Q: The target is a bacterial toxin of the RelE/ParE family, from a type II toxin-antitoxin system. Its sequence is: MYRIQLARRAERGLRRIRQGDPTSYQRIAEAIRSLARDPQPAGVVKMAMFDPPAWRLRVGQYRVVYEIHETEVVIVGVNVAPRGEVYR

The binder is a nanobody, numbered sequentially along its chain, and it starts as: QVQLVESGGGLVQPGGSLRLSCVASGFTFDDYSMNWFRQAPGKEREFVAGVIVAIDFTYYADSVKGRFTVSRDDAKNTVYLQMNSLKPEDTGVYYCKREDYDPAFNLWGQGTQVTVSS

How does it sit on the target?

A: The structures and binding changes here all come from computation, not lab measurement. In CDR1, D31 forms a salt bridge with target R15, and Y32 rests against target R8. In CDR2, I52 and Y59 meet the target's strand around I4, A54 makes a backbone hydrogen bond to target Y25, and I55 and F57 lie along the target helix bearing A29, I32, R33 and A36. In CDR3, E99 and D100 pair with target R3 and R8, Y101 covers target A7 and V74, and F105 also meets R8. This design is the first reference, the best so far, against which a variant is judged.

Q: Take Y32V/Y59I. Y32 leans on target R8, while Y59 lies against target R3 and I4 and hydrogen-bonds to the I4 backbone. Does this raise, lower or preserve predicted binding?

A: It lowers it, and the variant finds no reliable placement. Both swaps trade a broad ring for a smaller, branched side chain, and either could be responsible.

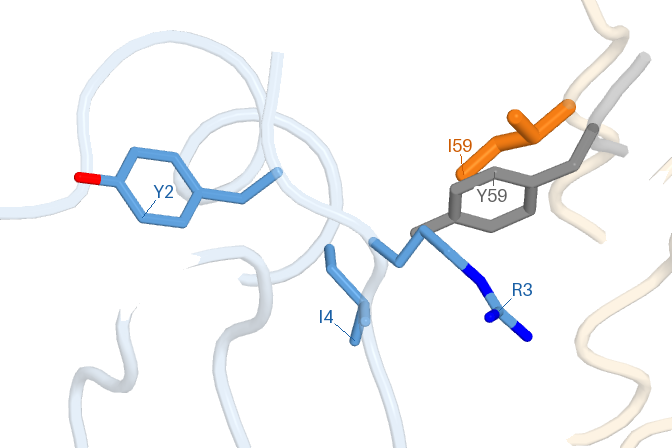
Y59I beside target Y2, R3 and I4, with the old side chain gray, the new one orange and target residues blue. Throughout, dashed lines are the polar contacts of just the one model drawn; the description keeps to bonds found in a majority of the models.

Q: Would Y32R/Y101F disrupt binding? Y32 touches target R8, and Y101 covers target A7 and V74.

A: No, it enhances predicted binding and becomes the reference. F101 keeps both contacts, so the hydroxyl seems unnecessary on this nonpolar patch. R32 still lies against R8 despite their like charges, and binder D100 no longer sits close to the similarly charged target E11. That relief may help, but neither swap can take sole credit.

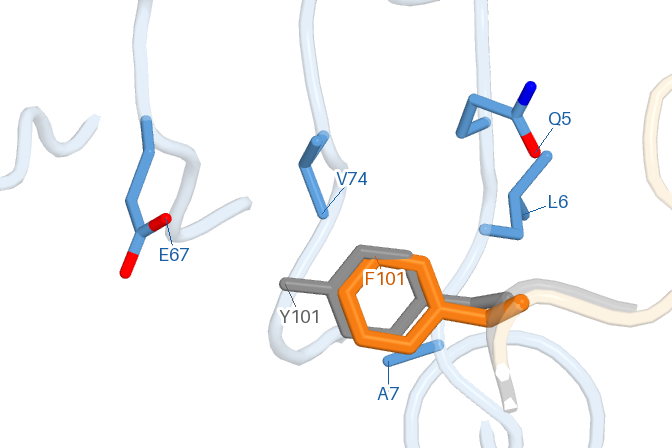
Y101F among target Q5, L6, A7, E67 and V74.

Q: Y59 still holds target R3 and I4, while E99 now only grazes R3. Does Y59K/E99D leave affinity intact?

A: No, predicted affinity drops sharply, and the pose becomes uncertain. Lysine brings a positive charge toward R3 while the acid at 99 gets shorter, plausibly a poor match for an arginine.

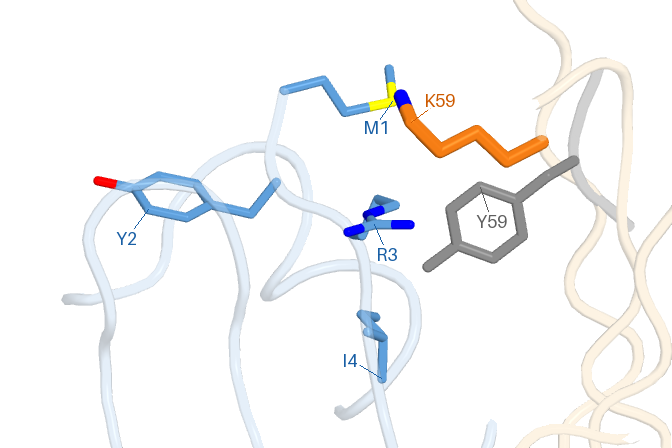
Y59K near target M1, Y2, R3 and I4.

Q: I52 rests on target I4, and A54 bonds through the backbone to target Y25. Would I52W/A54E hurt the binder's grip?

A: Yes, it is expected to weaken binding greatly, with no dependable pose. Tryptophan may be too bulky beside I4, or glutamate may be unwelcome near target L6 and L14.

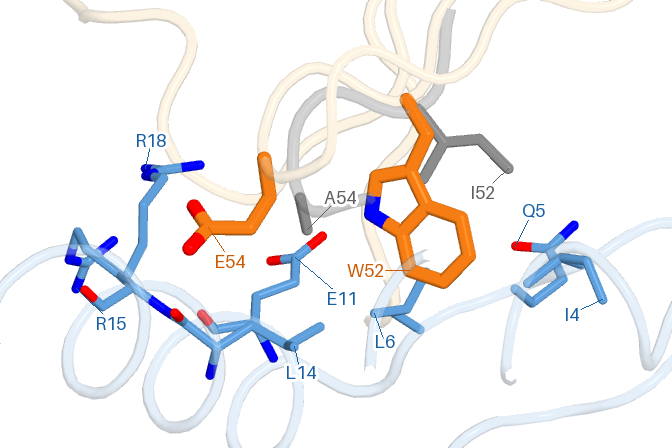
I52W/A54E laid onto the earlier design's pose, with target I4, L6, E11, L14 and R15 among the residues drawn.

Q: D56 just brushes target Y25 and R33, and Y59 lies on target R3 and I4. Does D56S/Y59D raise, lower or preserve binding?

A: It roughly preserves predicted binding, so the reference stays. S56 brushes the same residues, D59 makes no lasting contact, and binder E99 regains its salt bridge to R3. The ring at 59 thus seems dispensable, at least when that bridge may compensate.

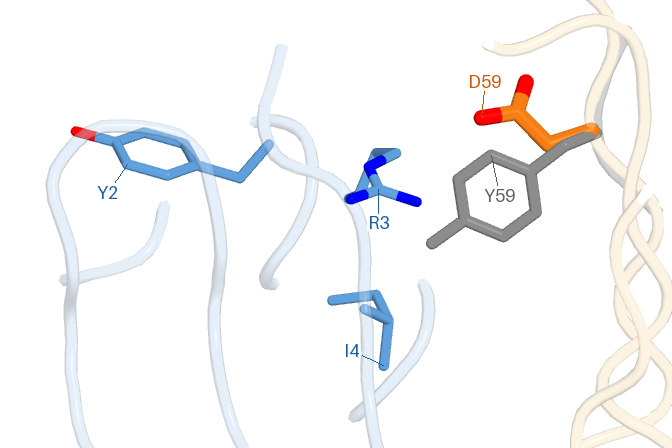
Y59D beside target Y2, R3 and I4.

Q: Would R32Q/Y59F disrupt binding? R32 lies against target R8, and Y59 contacts target R3 and I4, bonding to the latter's backbone.

A: Yes, predicted binding suffers, and the placement is unclear. Since aspartate at 59 is tolerated without that hydrogen bond, losing R32 may matter more, though the swaps are not separated.

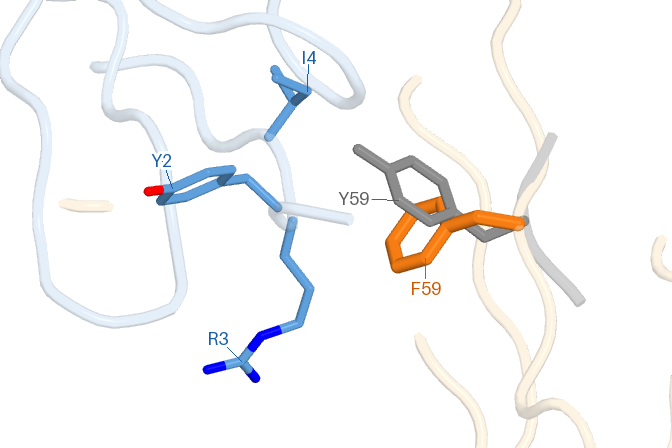
Y59F next to target Y2, R3 and I4.

Q: I55 nestles against target A29, I32 and R33, with a backbone hydrogen bond to R33, which D56 grazes along with target Y25. Does I55S/D56N leave affinity intact?

A: No, computed affinity falls steeply, and no convincing pose emerges. Position 56 has already accepted serine, so the likelier cause is a small polar group replacing isoleucine against a largely nonpolar helix face.

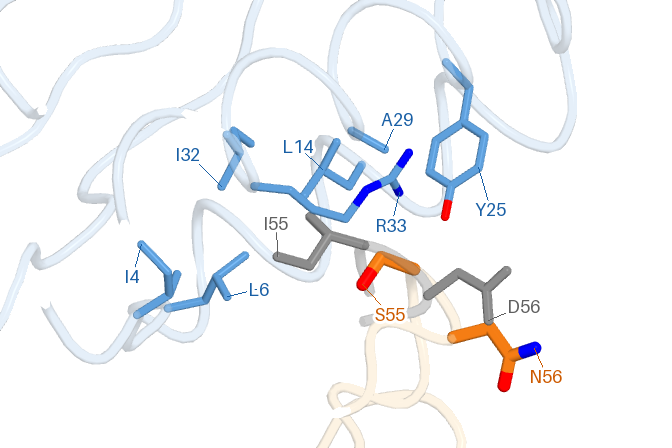
I55S/D56N laid onto the earlier design's pose, with target Y25, A29, I32 and R33 among the residues drawn.

Q: Would R32Y/I55V hurt the grip? R32 sits by target R8, and I55 against target A29, I32 and R33.

A: Yes, modelled binding is much weaker and the pose unresolved. Tyrosine at 32 is compatible with the starting pose, which hints that losing even one carbon at 55 is costly. Giving up R32 may contribute too.

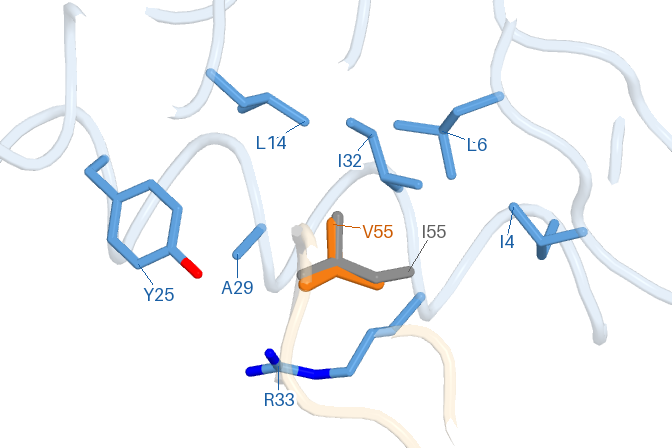
I55V amid target I4, L6, L14, Y25, A29, I32 and R33.

Q: I55A/Y59V replaces that same helix contact and the ring on target R3 and I4. Does it raise, lower or preserve binding?

A: It lowers predicted binding by a wide margin, leaving no trustworthy pose. Serine, valine and alanine at 55 all accompany large losses. Each comes with another swap, but together they suggest this spot needs isoleucine's nonpolar bulk.

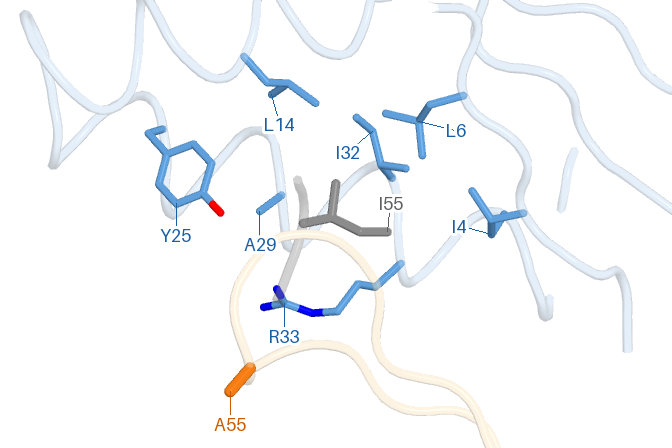
I55A laid onto the earlier design's pose, with target L6, A29, I32 and R33 among the residues drawn.

Q: N35 in CDR1 hardly reaches target R3, and F57 lies on target R33. Would N35E/F57A disrupt binding?

A: Yes, severely in the prediction, and the binder has no clear placement. Alanine cannot cover an arginine's long side chain as a ring does. Position 35 also usually points into a nanobody's fold, where a charge could be disruptive.

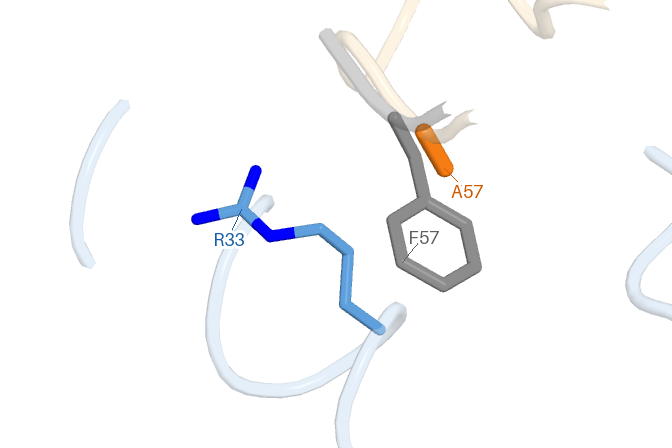
F57A beside target R33.

Q: A54 offers only its backbone bond to target Y25, and E99 skims target R3. Does A54I/E99N leave affinity intact?

A: Predicted affinity actually increases, making this the reference. I54 keeps the bond and reaches target L6 and L14, while N99 only brushes target Q5. Filling nonpolar space that alanine leaves open is the likely gain, although N99 may play a part.

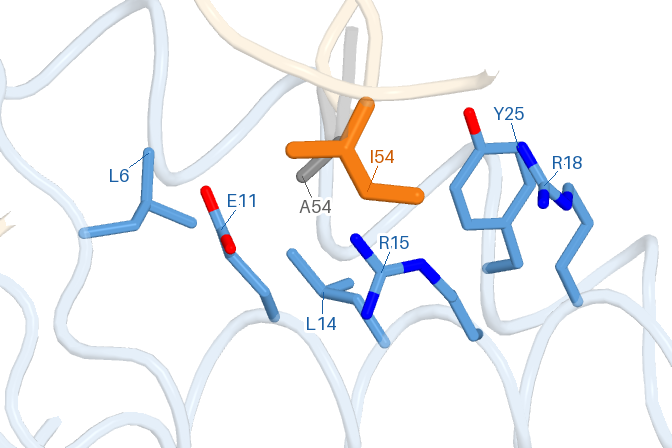
A54I among target L6, E11, L14, R15, R18 and Y25.

Q: Would I54T/Y59W hurt the grip? I54 touches target L6 and L14 and bonds to target Y25, and Y59 now rests only on target R3.

A: Yes, binding is expected to weaken badly, and the pose is in doubt. Threonine puts a hydroxyl beside the leucines, and tryptophan may crowd the strand.

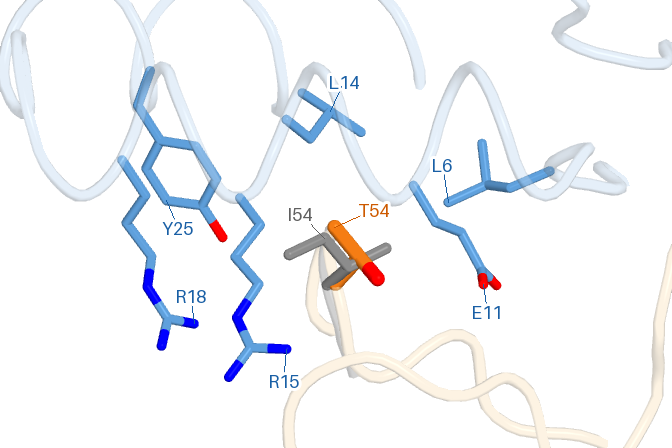
I54T among target L6, E11, L14, R15, R18 and Y25.

Q: D31 forms salt bridges with target R15 and R18, and D100 with target R8. Does D31G/D100N raise, lower or preserve binding?

A: It lowers predicted binding. G31 scarcely touches target E11 and R15, while N100 hydrogen-bonds to E11 and the target L6 backbone. Binder D30 picks up R18, and I54 loses L6. The new bonds apparently fail to repay the loss of acids facing an arginine-rich helix.

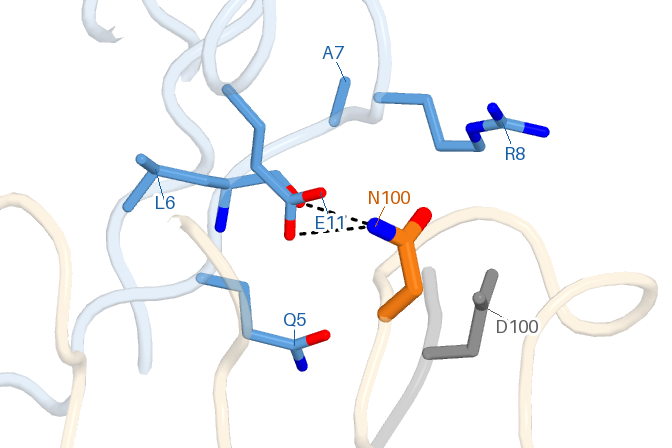
D100N near target Q5, L6, A7, R8 and E11.

Q: S33 in CDR1 grazes target E11, and F57 spans target I4 and R33. Would S33Y/F57L disrupt binding?

A: Yes, predicted binding is heavily disrupted, with no settled pose. Leucine is nonpolar but lacks the flat face that may suit R33, and tyrosine at 33 may simply not fit.

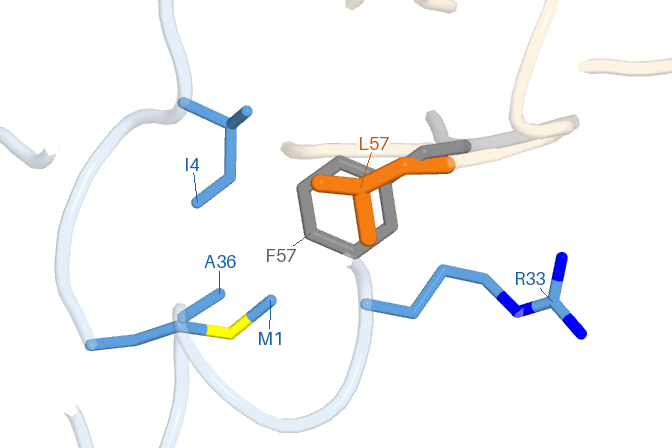
F57L beside target M1, I4, R33 and A36.

Q: Does D31V/I54V leave affinity intact? D31 pairs with target R15 and R18, and I54 meets target L6, L14 and Y25.

A: No, computed affinity drops. V31 only skims R15, which binder D30 takes over. V54 keeps Y25 and L14 but exchanges L6 for target E11 and R15. F101 gains E11, while I55, Y59 and D100 lose contacts with target R33, R3 and R8 respectively. As with glycine at 31, a neighboring acid seems an incomplete substitute, though the smaller residue at 54 may also cost something.

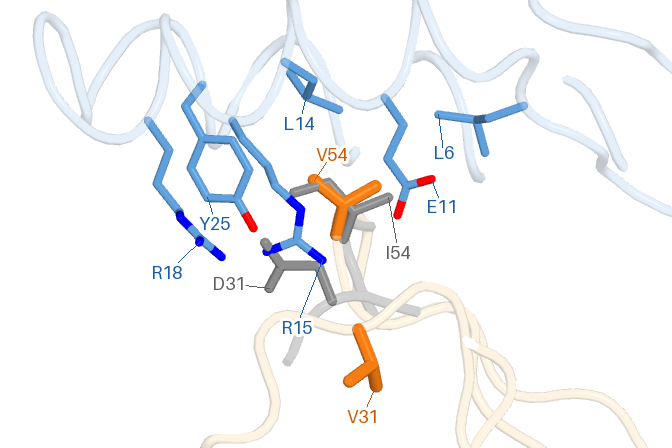
I54V/D31V with target L6, E11, L14, R15, R18 and Y25.

Q: I54M/D100G changes the residue on target L6 and L14 and the acid paired with target R8. Would it hurt the grip?

A: Yes, modelled binding weakens greatly. Yet M54 keeps its contacts and adds target E11 and R15, R32 bridges to E11, and F57 reaches target A36. G100 makes no stable contact. Glycine may loosen CDR3, or flexible methionine may fit less well than its contacts suggest.

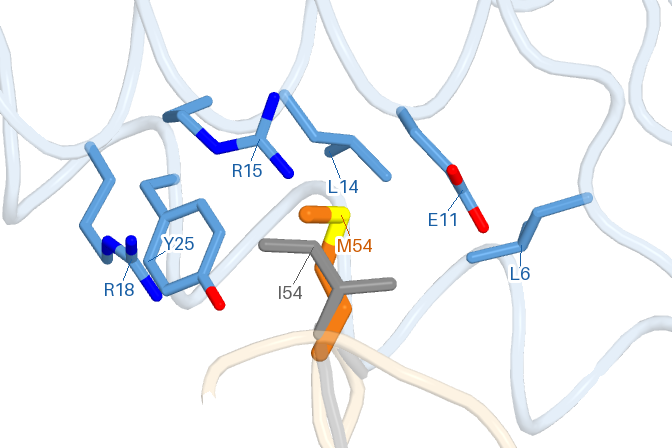
I54M among target L6, E11, L14, R15, R18 and Y25.

Q: V53 in CDR2 has no lasting target contact, and F57 lies across target I4 and R33. Does V53I/F57Y raise, lower or preserve binding?

A: It raises predicted binding and becomes the reference. Y57 keeps both contacts and adds target A36, while I53 stays off the target. R32 forms a salt bridge with target E11, and F101 gains target R8 and E11. Meanwhile I54 loses target L6, I55 no longer rests against R33, and the D100 bridge to R8 disappears. The larger ring may cover the helix better, or I53 may reshape the loop.

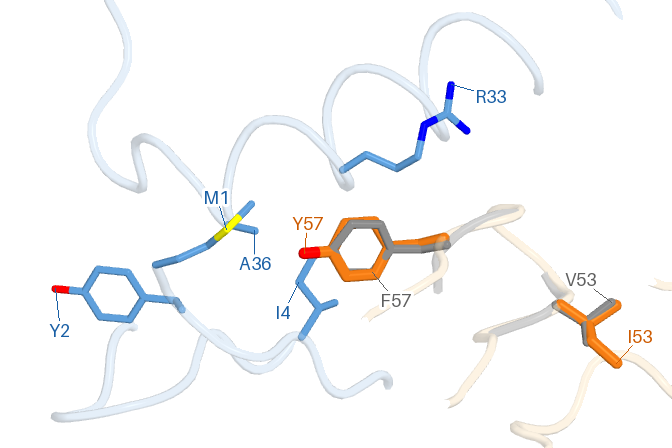
F57Y/V53I with target M1, Y2, I4, R33 and A36.

Q: Neither S33 nor F105 now touches the target consistently. Would S33A/F105D disrupt binding?

A: Yes, predicted binding is strongly disrupted. Neither new residue engages the target, and I52 even gains target L6, so the contacts do not explain it. F105 may support CDR3 in a way aspartate cannot.

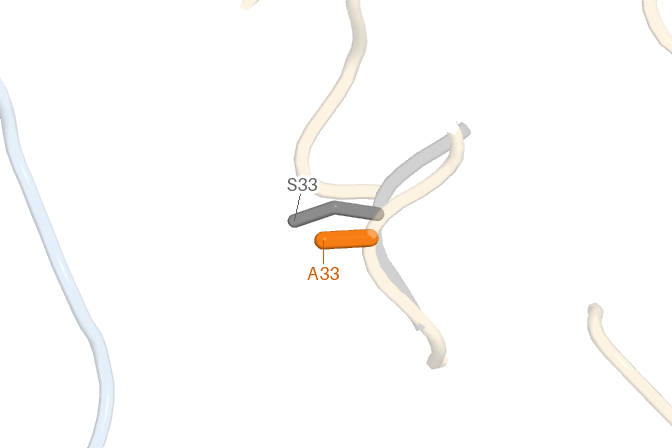
S33A, with no target residue close enough to be drawn.

Q: Which design is best overall?

A: The one carrying Y32R/V53I/A54I/F57Y/E99N/Y101F. It is predicted to bind far better than the start, with moderate confidence in its interface. Its sequence is: QVQLVESGGGLVQPGGSLRLSCVASGFTFDDRSMNWFRQAPGKEREFVAGVIIIIDYTYYADSVKGRFTVSRDDAKNTVYLQMNSLKPEDTGVYYCKRNDFDPAFNLWGQGTQVTVSS

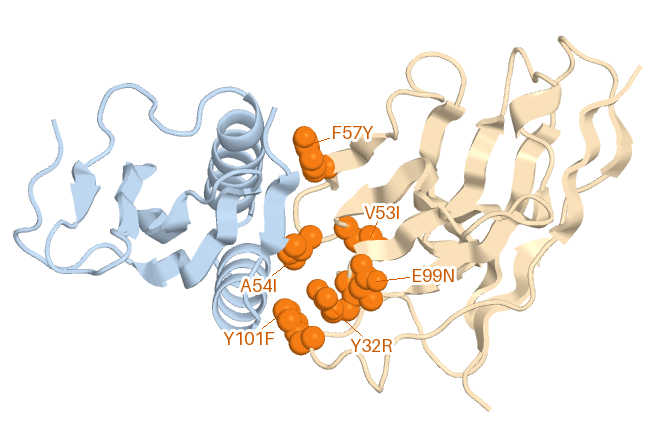
The final complex, with the target pale blue, the binder pale orange and side chains that differ from the start as orange spheres.

Q: What does this target want from a binder?

A: The predictions favor a nonpolar CDR2 at the center: I52 on target I4, I54 on target L14 and R15, and I55 against target L6, A29 and I32, with backbone bonds from 54 and 55 to target Y25 and R33. They favor an aromatic ring at 57, here tyrosine, across target I4, R33 and A36, and F101 over target A7, R8 and E11. Complementary charges flank these, with D31 facing target R18 and R32 facing target E11.

They disfavor shrinking 55, losing the ring at 57, polar residues at 54, added bulk at 33 or 52, and removing D31. D100 and F105 also look worth keeping, even without firm final contacts. Positions 56 and 59 tolerate serine and aspartate together, though every other replacement at 59 accompanies a predicted loss. Because all the swaps come in pairs, each single-position preference remains an inference.